Biochemist: How does a small protein grip a surface where greasy helical side chains lie among charged ones and exposed backbone? The target is a TetR family transcriptional regulator C-terminal domain-containing protein from Actinomycetes, and the design is a 66-residue minibinder.

Target: MDFWHRVVEPALAEPPGVRRLRAVCANSVDYLETPLLPGGCLMTAALTEYDSRPGRVRDAVAEVWSRWQDQLRTDLTTAVNNGELPAEFDTDQALFEIVAAGLALNAAMQLQHDQAAAGRASRAIERALDQT

Starting binder: MIDKEILKRARRLLKKYERGETVIEILESDDDIDDAEDAFFVLLFLPFFGEYDDEAIDRLFRRRRR

Here is the predicted structure of the unmutated complex.
């Protein structure tokens, strides 16, 4: 199955920190640019359908979503601790912006078939990492 | 680890999604809602984390075993 093998597993070849984060982000953009499912990313679909529906499904969606973000946060905090990003780097802000770029890209590909959206998502992610 | 019947059901749910059904339609139309939800959790979890994480999945399923 494709997200793990296309996005996550190849990025594990990079050391933790900014290099692994960049690899995950680049692979995620490539994944979202390639239509694999008619409804788009299953996680994004489940999130939007269930964010207002209390119960086991929303709890599971929230758990997976949170664990995914924690993995990204870990690479960002590692990058700060390693000196790859500045000590004053706002990790929470960057994480929010990176996640937002992925959500926007998914919608642009699924609803608008916007061939330029992957480049915009990549630039947004680079801006999130460059807080100067 | 993951029951083979759960994996088999997960593949069926994925095919419904591939045909354009919403997640709500897929889960609410299933005769066994608990099994459908378990299969759906597998569909959510495996793509992000690769191999089955027994601790994480058991935590989700244990909410039902009290």
């Amino acid at each position: 199955m494709d997200f793990w093998h296309r996005v996550v597993e190849p990025a594990l070849a990079e050391p933790p920190g900014v290099r692994r984060l960049r690899a995950v982000c680049a692979n995620s953009v490539d994944y979202l640019e390639t239509p694999l499912l008619p409804g788009g990313c299953l996680m994004t679909a489940a999130l939007t359908e269930y964010d207002s529906r209390p119960g086991r499904v929303r709890d599971a969606v929230a758990e997976v979503w949170s664990r995914w973000q924690d993995q990204l946060r870990t690479d960002l905090t590692t990058a700060v601790n390693n000196g790859e990003l500045p000590a004053e780097f706002d990790t929470d802000q960057a994480l929010f912006e990176i996640v937002a770029a992925g959500l926007a890209l998914n919608a642009a590909m699924q609803l608008q078939h916007d061939q330029a959206a992957a480049g915009r998502a990549s630039r947004a992610i680079e801006r999130a990492l460059d807080q100067t | 680890m993951i029951d083979k019947e759960i994996l088999k059901r997960a593949r069926r749910l994925l095919k419904k999604y591939e045909r354009g059904e919403t997640v709500i339609e897929i889960l609410e139309s299933d005769d066994d809602i608990d099994d459908a939800e378990d299969a759906f959790f597998v569909l959510l979890f495996l793509p992000f984390f690769g191999e089955y994480d027994d601790e994480a999945i058991d935590r989700l399923f244990r909410r039902r075993r009290r």

Structural biologist: Burying such a surface means fitting its hydrocarbon while compensating polar groups for lost water. All the structures and binding effects here are computed, not measured in a laboratory.

Biochemist: Binder L46, in helix 3, only grazes target W4. Is binding preserved in the L46I variant?

Structural biologist: Yes, it's predicted to be essentially preserved, so the starting design remains our template. Isoleucine also just grazes W4, probably too lightly for its branching to matter.

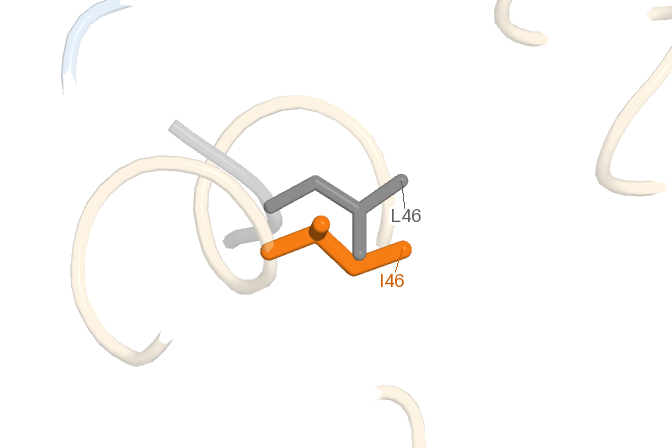
L46I is shown with the old side chain gray and the new one orange; target residues, blue in close-ups, are too distant to appear here. Here and below, any dashes link polar atoms that lie close in one sampled model; the text follows the consensus of the predictions, so the two can differ.

Biochemist: Next door, binder P47 makes a backbone-to-backbone hydrogen bond with target W4. Does P47D give a better or a worse binder?

Structural biologist: A better one, as modelled, and it becomes the template. Aspartate keeps that bond and adds one to the backbone of target F3. Unlike proline, it has a backbone NH and a polar side chain, either of which may suit this exposed stretch of target backbone.

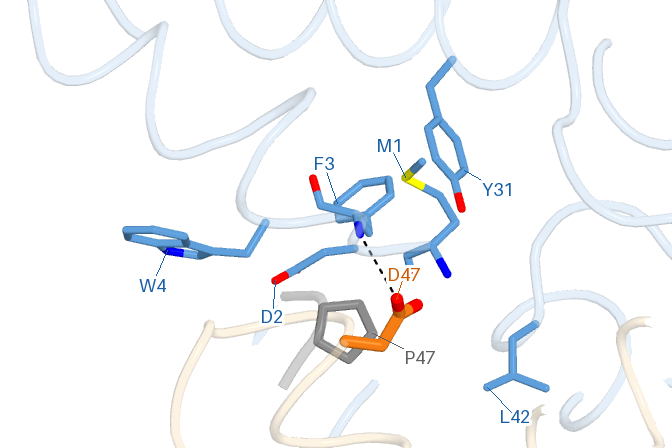
P47D is shown with target M1, D2, F3, W4, Y31 and L42.

Biochemist: Binder D47 now bonds to that backbone, while binder D53, in a loop, forms a salt bridge with target R67. Do D47N and D53S together make a better binder?

Structural biologist: No, predicted binding is about the same, and the template stays. Asparagine keeps the bond to target W4 but loses the one to F3, and serine hardly reaches R67. Neither charge seems essential, so the earlier gain may owe more to replacing proline with a small polar residue than to the F3 bond.

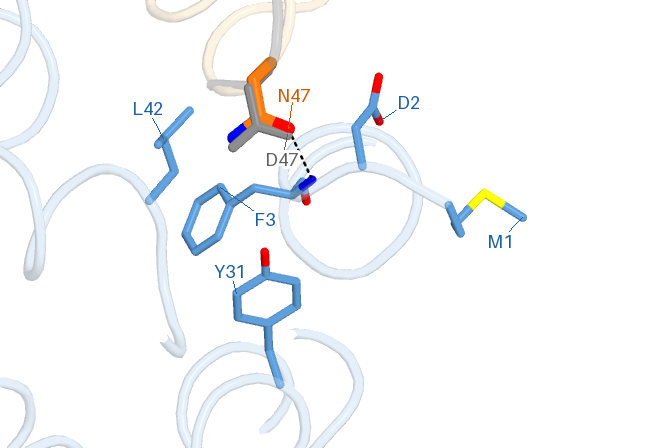
D47N is shown with target M1, D2, F3, Y31 and L42.

Biochemist: I only have budget for variants expected to improve binding. Binder F49, in helix 3, lies against target V64, R67, W68 and Q71, with a backbone hydrogen bond to W4. Does F49L qualify?

Structural biologist: It qualifies; predicted binding goes up, and L49 joins the template. Leucine gives up target Q71 but keeps the rest. Binder D47 now also touches target D2 and L42, and binder F48 reaches target W65. The smaller side chain may let its neighbours settle closer.

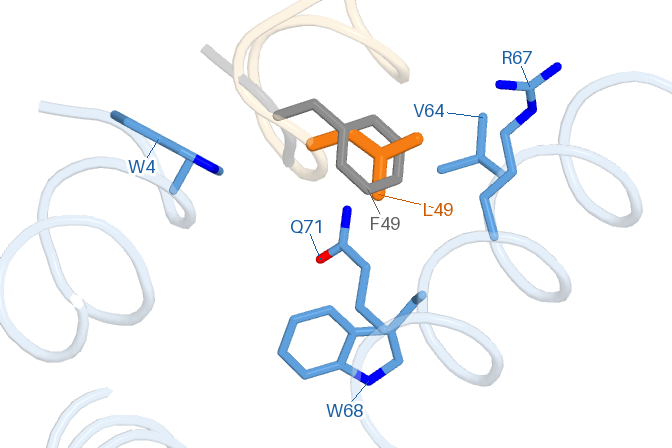
F49L is shown with target W4, V64, R67, W68 and Q71.

Biochemist: Binder T22, in the loop before helix 2, brushes target E49. Is T22S an upgrade over the template?

Structural biologist: No, it's computed as a sideways move and isn't kept. Serine brushes E49 just as lightly, so threonine's methyl group apparently contributes little.

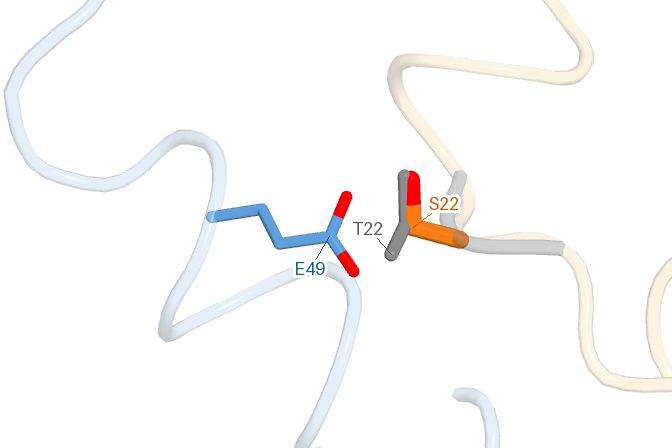
T22S is shown with target E49.

Biochemist: Binder L60, in helix 4, rests on target D59 and A60 and has a backbone hydrogen bond to R56. Is binding preserved with L60A?

Structural biologist: No, it's predicted to be reduced, so leucine stays. Alanine only skims target R56, and binder F41 loses its contacts with target R56 and V57 while gaining E63. Leucine's bulk probably both covers the target helix and helps position nearby binder residues.

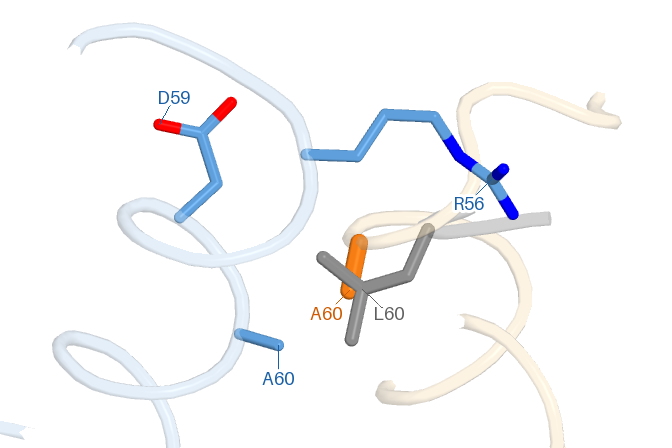
L60A is shown with target R56, D59 and A60.

Biochemist: Binder D38, in helix 3, forms a salt bridge with target R56. Would you expect a better or a worse binder from D38E?

Structural biologist: Neither; it stays comparable in the prediction, and the template keeps D38. The longer glutamate finds no lasting partner on the target. That bridge seems dispensable, perhaps because binder E37 also pairs with target R56.

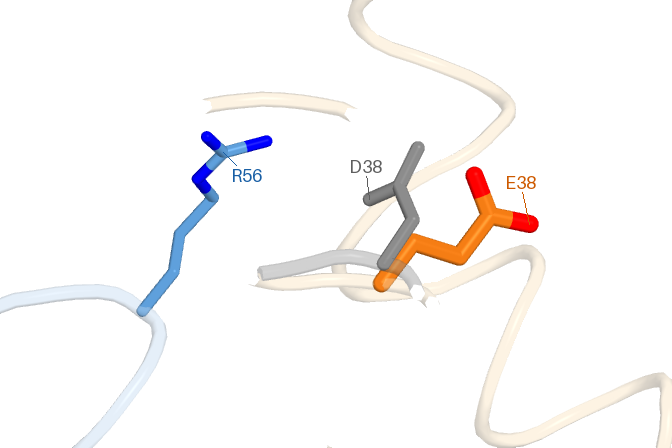
D38E is shown with target R56.

Biochemist: Binder L44, in helix 3, nestles against target L42, M43 and V61. Does L44P make this a better binder?

Structural biologist: No, it's predicted to be a far worse one and is dropped. The variant can't be placed reliably on the target, so I can't describe new contacts. Proline takes away leucine's hydrophobic reach and tends to disrupt a helix, and both could contribute.

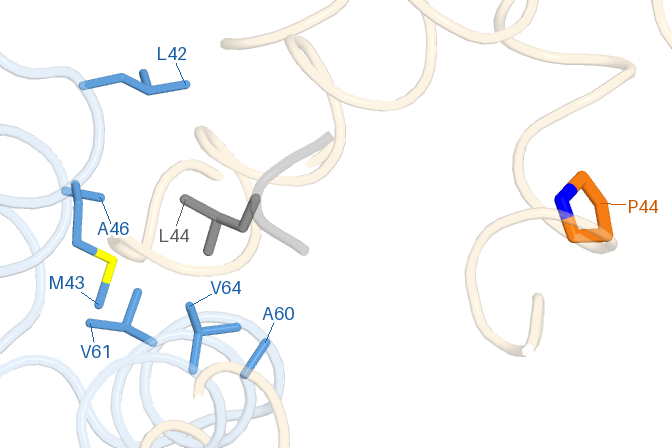
L44P is laid onto the earlier design's pose, with target L42, M43, A46, A60, V61 and V64.

Biochemist: Binder V23, in helix 2, touches target A46, E49 and Y50, and its backbone bonds to E49. Binder D53 still pairs with target R67. Does V23F with D53W qualify for my budget?

Structural biologist: It doesn't; predicted binding falls sharply, and neither is kept. Phenylalanine retains the E49 bond but leaves target Y50 and reaches L42 and A45, while tryptophan makes no steady target contact. Binder Y17 also loses its hydrogen bond to the backbone of target G40. The new ring at 23 may crowd Y17, which uses the same patch, but I can't separate the two replacements.

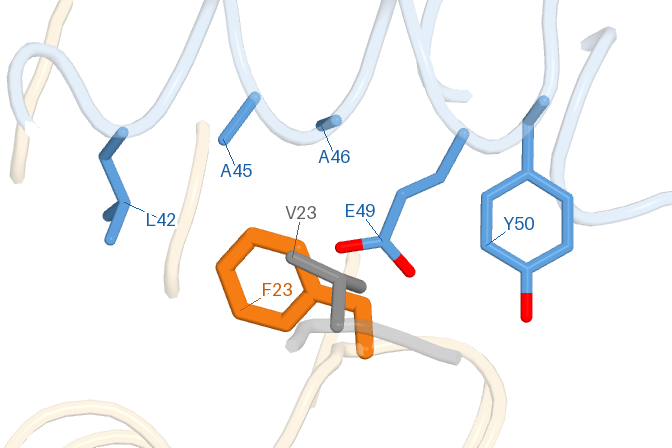
V23F is shown with target L42, A45, A46, E49 and Y50.

Biochemist: Return to binder T22, brushing target E49, and binder L44, against target L42, M43 and V61. Is T22D with L44A an upgrade?

Structural biologist: No, it's a large predicted downgrade, so the template stands. Again, no trustworthy bound arrangement emerges. Alanine suits helices, so lost hydrophobic bulk would explain both this result and L44P. That remains an inference, because aspartate at binder position 22 could also repel target E49.

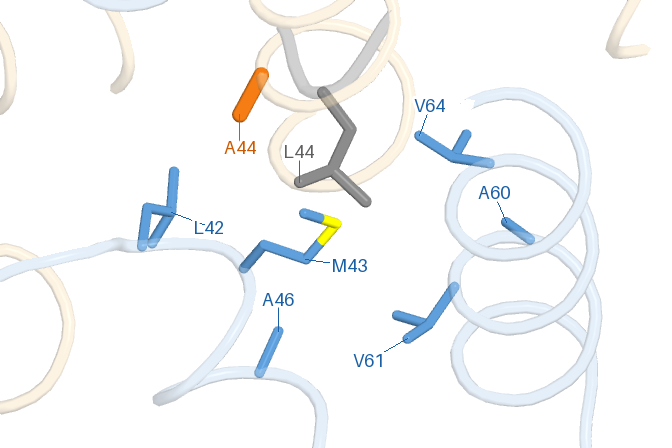
L44A is shown with target L42, M43, A46, A60, V61 and V64.

Biochemist: Binder F45, in helix 3, leans on target V64 and R67. Is binding preserved in the F45Y variant?

Structural biologist: No, modelled binding is reduced, and phenylalanine stays. Tyrosine keeps V64 but loses R67, and binder L60 loses its backbone bond to target R56. The added hydroxyl may be awkward to accommodate, shifting the ring and nearby helix 4.

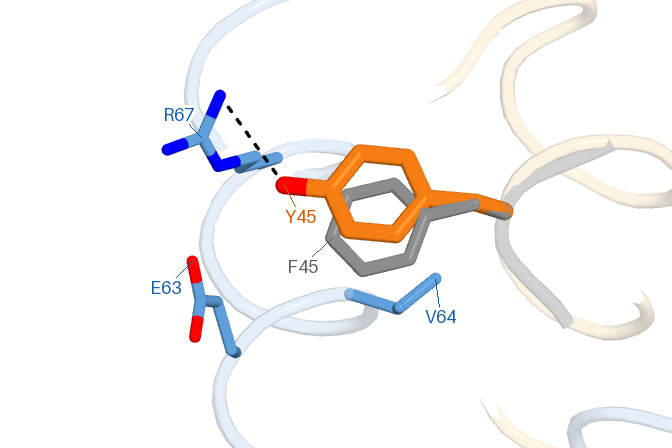
F45Y is shown with target E63, V64 and R67.

Biochemist: Binder F41, in helix 3, covers target R56, V57 and A60, while binder G50, in the following loop, grazes target W4. Does F41K with G50I give a better or a worse binder?

Structural biologist: A worse one by prediction, so both are left behind. Lysine keeps target A60 and forms a salt bridge with E63. Isoleucine reaches target V8, L12 and Q71, with a backbone bond to Q71. However, binder D47 loses contacts with target D2, F3 and L42. The new interactions may not repay that disturbance, though neither replacement can be blamed alone.

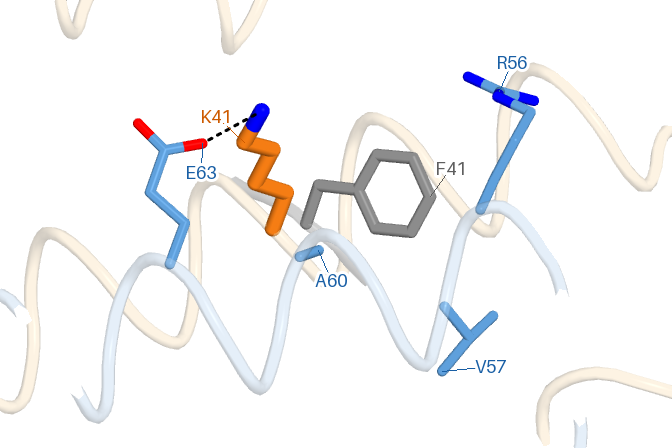
F41K is shown with target R56, V57, A60 and E63.

Biochemist: Binder R59, in helix 4, pairs with target E63 but sits near the like charge of target R67. Does R59H make a better binder?

Structural biologist: No, it's predicted to be much the same, and arginine remains. Histidine has no persistent target contact. Losing an attraction and a repulsion together may roughly cancel, or both may be weak.

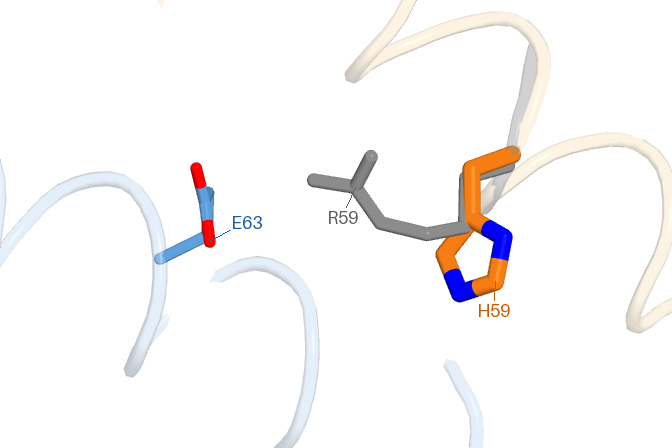
R59H is shown with target E63.

Biochemist: Binder F41 still covers target R56, V57 and A60. Along the same helix, binder F48 touches target F3, M43, V64, W65 and W68. Does F41I with F48V earn a place in my budget?

Structural biologist: It does; computed binding goes up, and both enter the template. Isoleucine keeps target A60, while valine keeps target M43, V64 and W68. Binder L44 gains target V64, and binder D34 gains a backbone hydrogen bond to target R56. Smaller hydrophobic side chains may let helix 3 seat better, but the credit belongs to the pair.

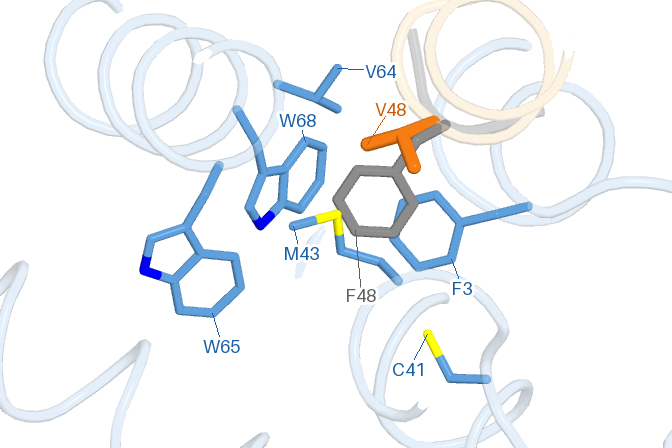
F48V is shown with target F3, C41, M43, V64, W65 and W68.

Biochemist: Binder D34, early in helix 3, now has that backbone bond to target R56. Is D34E an upgrade?

Structural biologist: No, the prediction is a sideways move, so D34 stays. Glutamate makes the same bond, which presumably depends little on side-chain length because it uses the backbone.

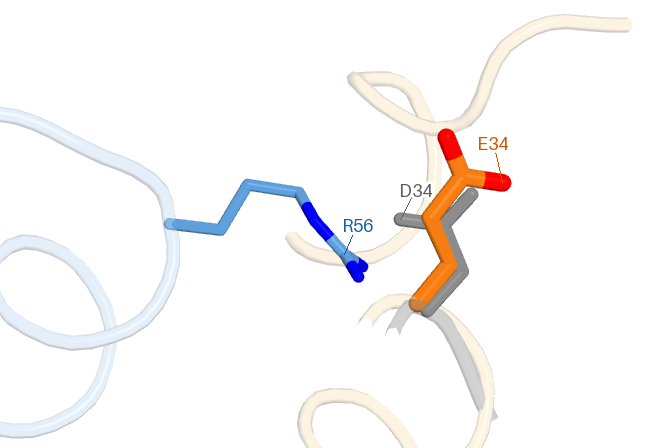
D34E is shown with target R56.

Biochemist: Binder F45 leans on target V64 and R67, and binder R59 pairs with target E63 near R67. Is binding preserved with F45I and R59A together?

Structural biologist: No, it's predicted to drop, and the template is unchanged. Isoleucine scarcely reaches target V64, and alanine has no steady partner. Binder D53 loses its bridge to target R67, and binder L60 loses contacts with target R56 and D59. Since R59H is tolerated and F45Y isn't, I suspect the loss of phenylalanine, although this pair doesn't isolate it.

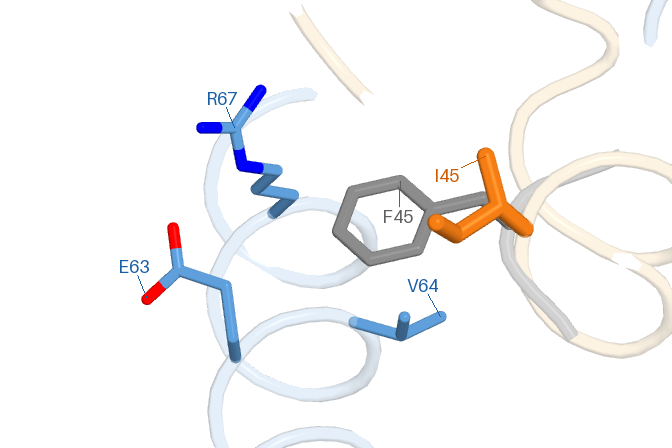
F45I is shown with target E63, V64 and R67.

Biochemist: Which design comes out best overall?

Structural biologist: The one carrying P47D, F49L, F41I and F48V. It is predicted to bind far better than the start, with a confidently modelled interface.

Final binder: MIDKEILKRARRLLKKYERGETVIEILESDDDIDDAEDAFIVLLFLDVLGEYDDEAIDRLFRRRRR

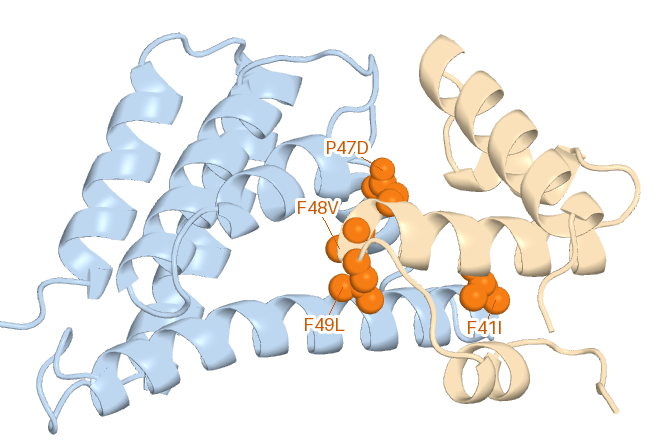
The whole final complex is shown with the target pale blue, the binder pale orange and the side chains that differ from the start as orange spheres.

Biochemist: So what does this target want from a binder?

Structural biologist: The predictions favor a hydrophobic face on helix 3 with carefully sized side chains. At its centre, binder L44 meets target L42, M43, V61 and V64. Around it, they favor phenylalanine at binder position 45, leucine at 49, and the compact pair I41 and V48. Binder position 47 suits a small polar residue, aspartate or apparently asparagine, beside the backbone of target F3 and W4.

On the flanks, leucine is favored over alanine at binder position 60, against target D59 and A60. Binder Y17 bonds to the backbone of target G39 and G40, while binder V23 and I24 hold target E49 and Y50, though no variant isolates their contributions. The salt bridges from binder D38, D53 and R59 each look dispensable.

The predictions argue against proline at binder position 44 and tyrosine at 45. Less certainly, because the evidence comes from paired replacements, they discourage shrinking 44 or 45, enlarging 23 and 53 together, or combining lysine at 41 with isoleucine at 50. They appear to reward a well-seated hydrophobic helix more than extra contacts around its edges.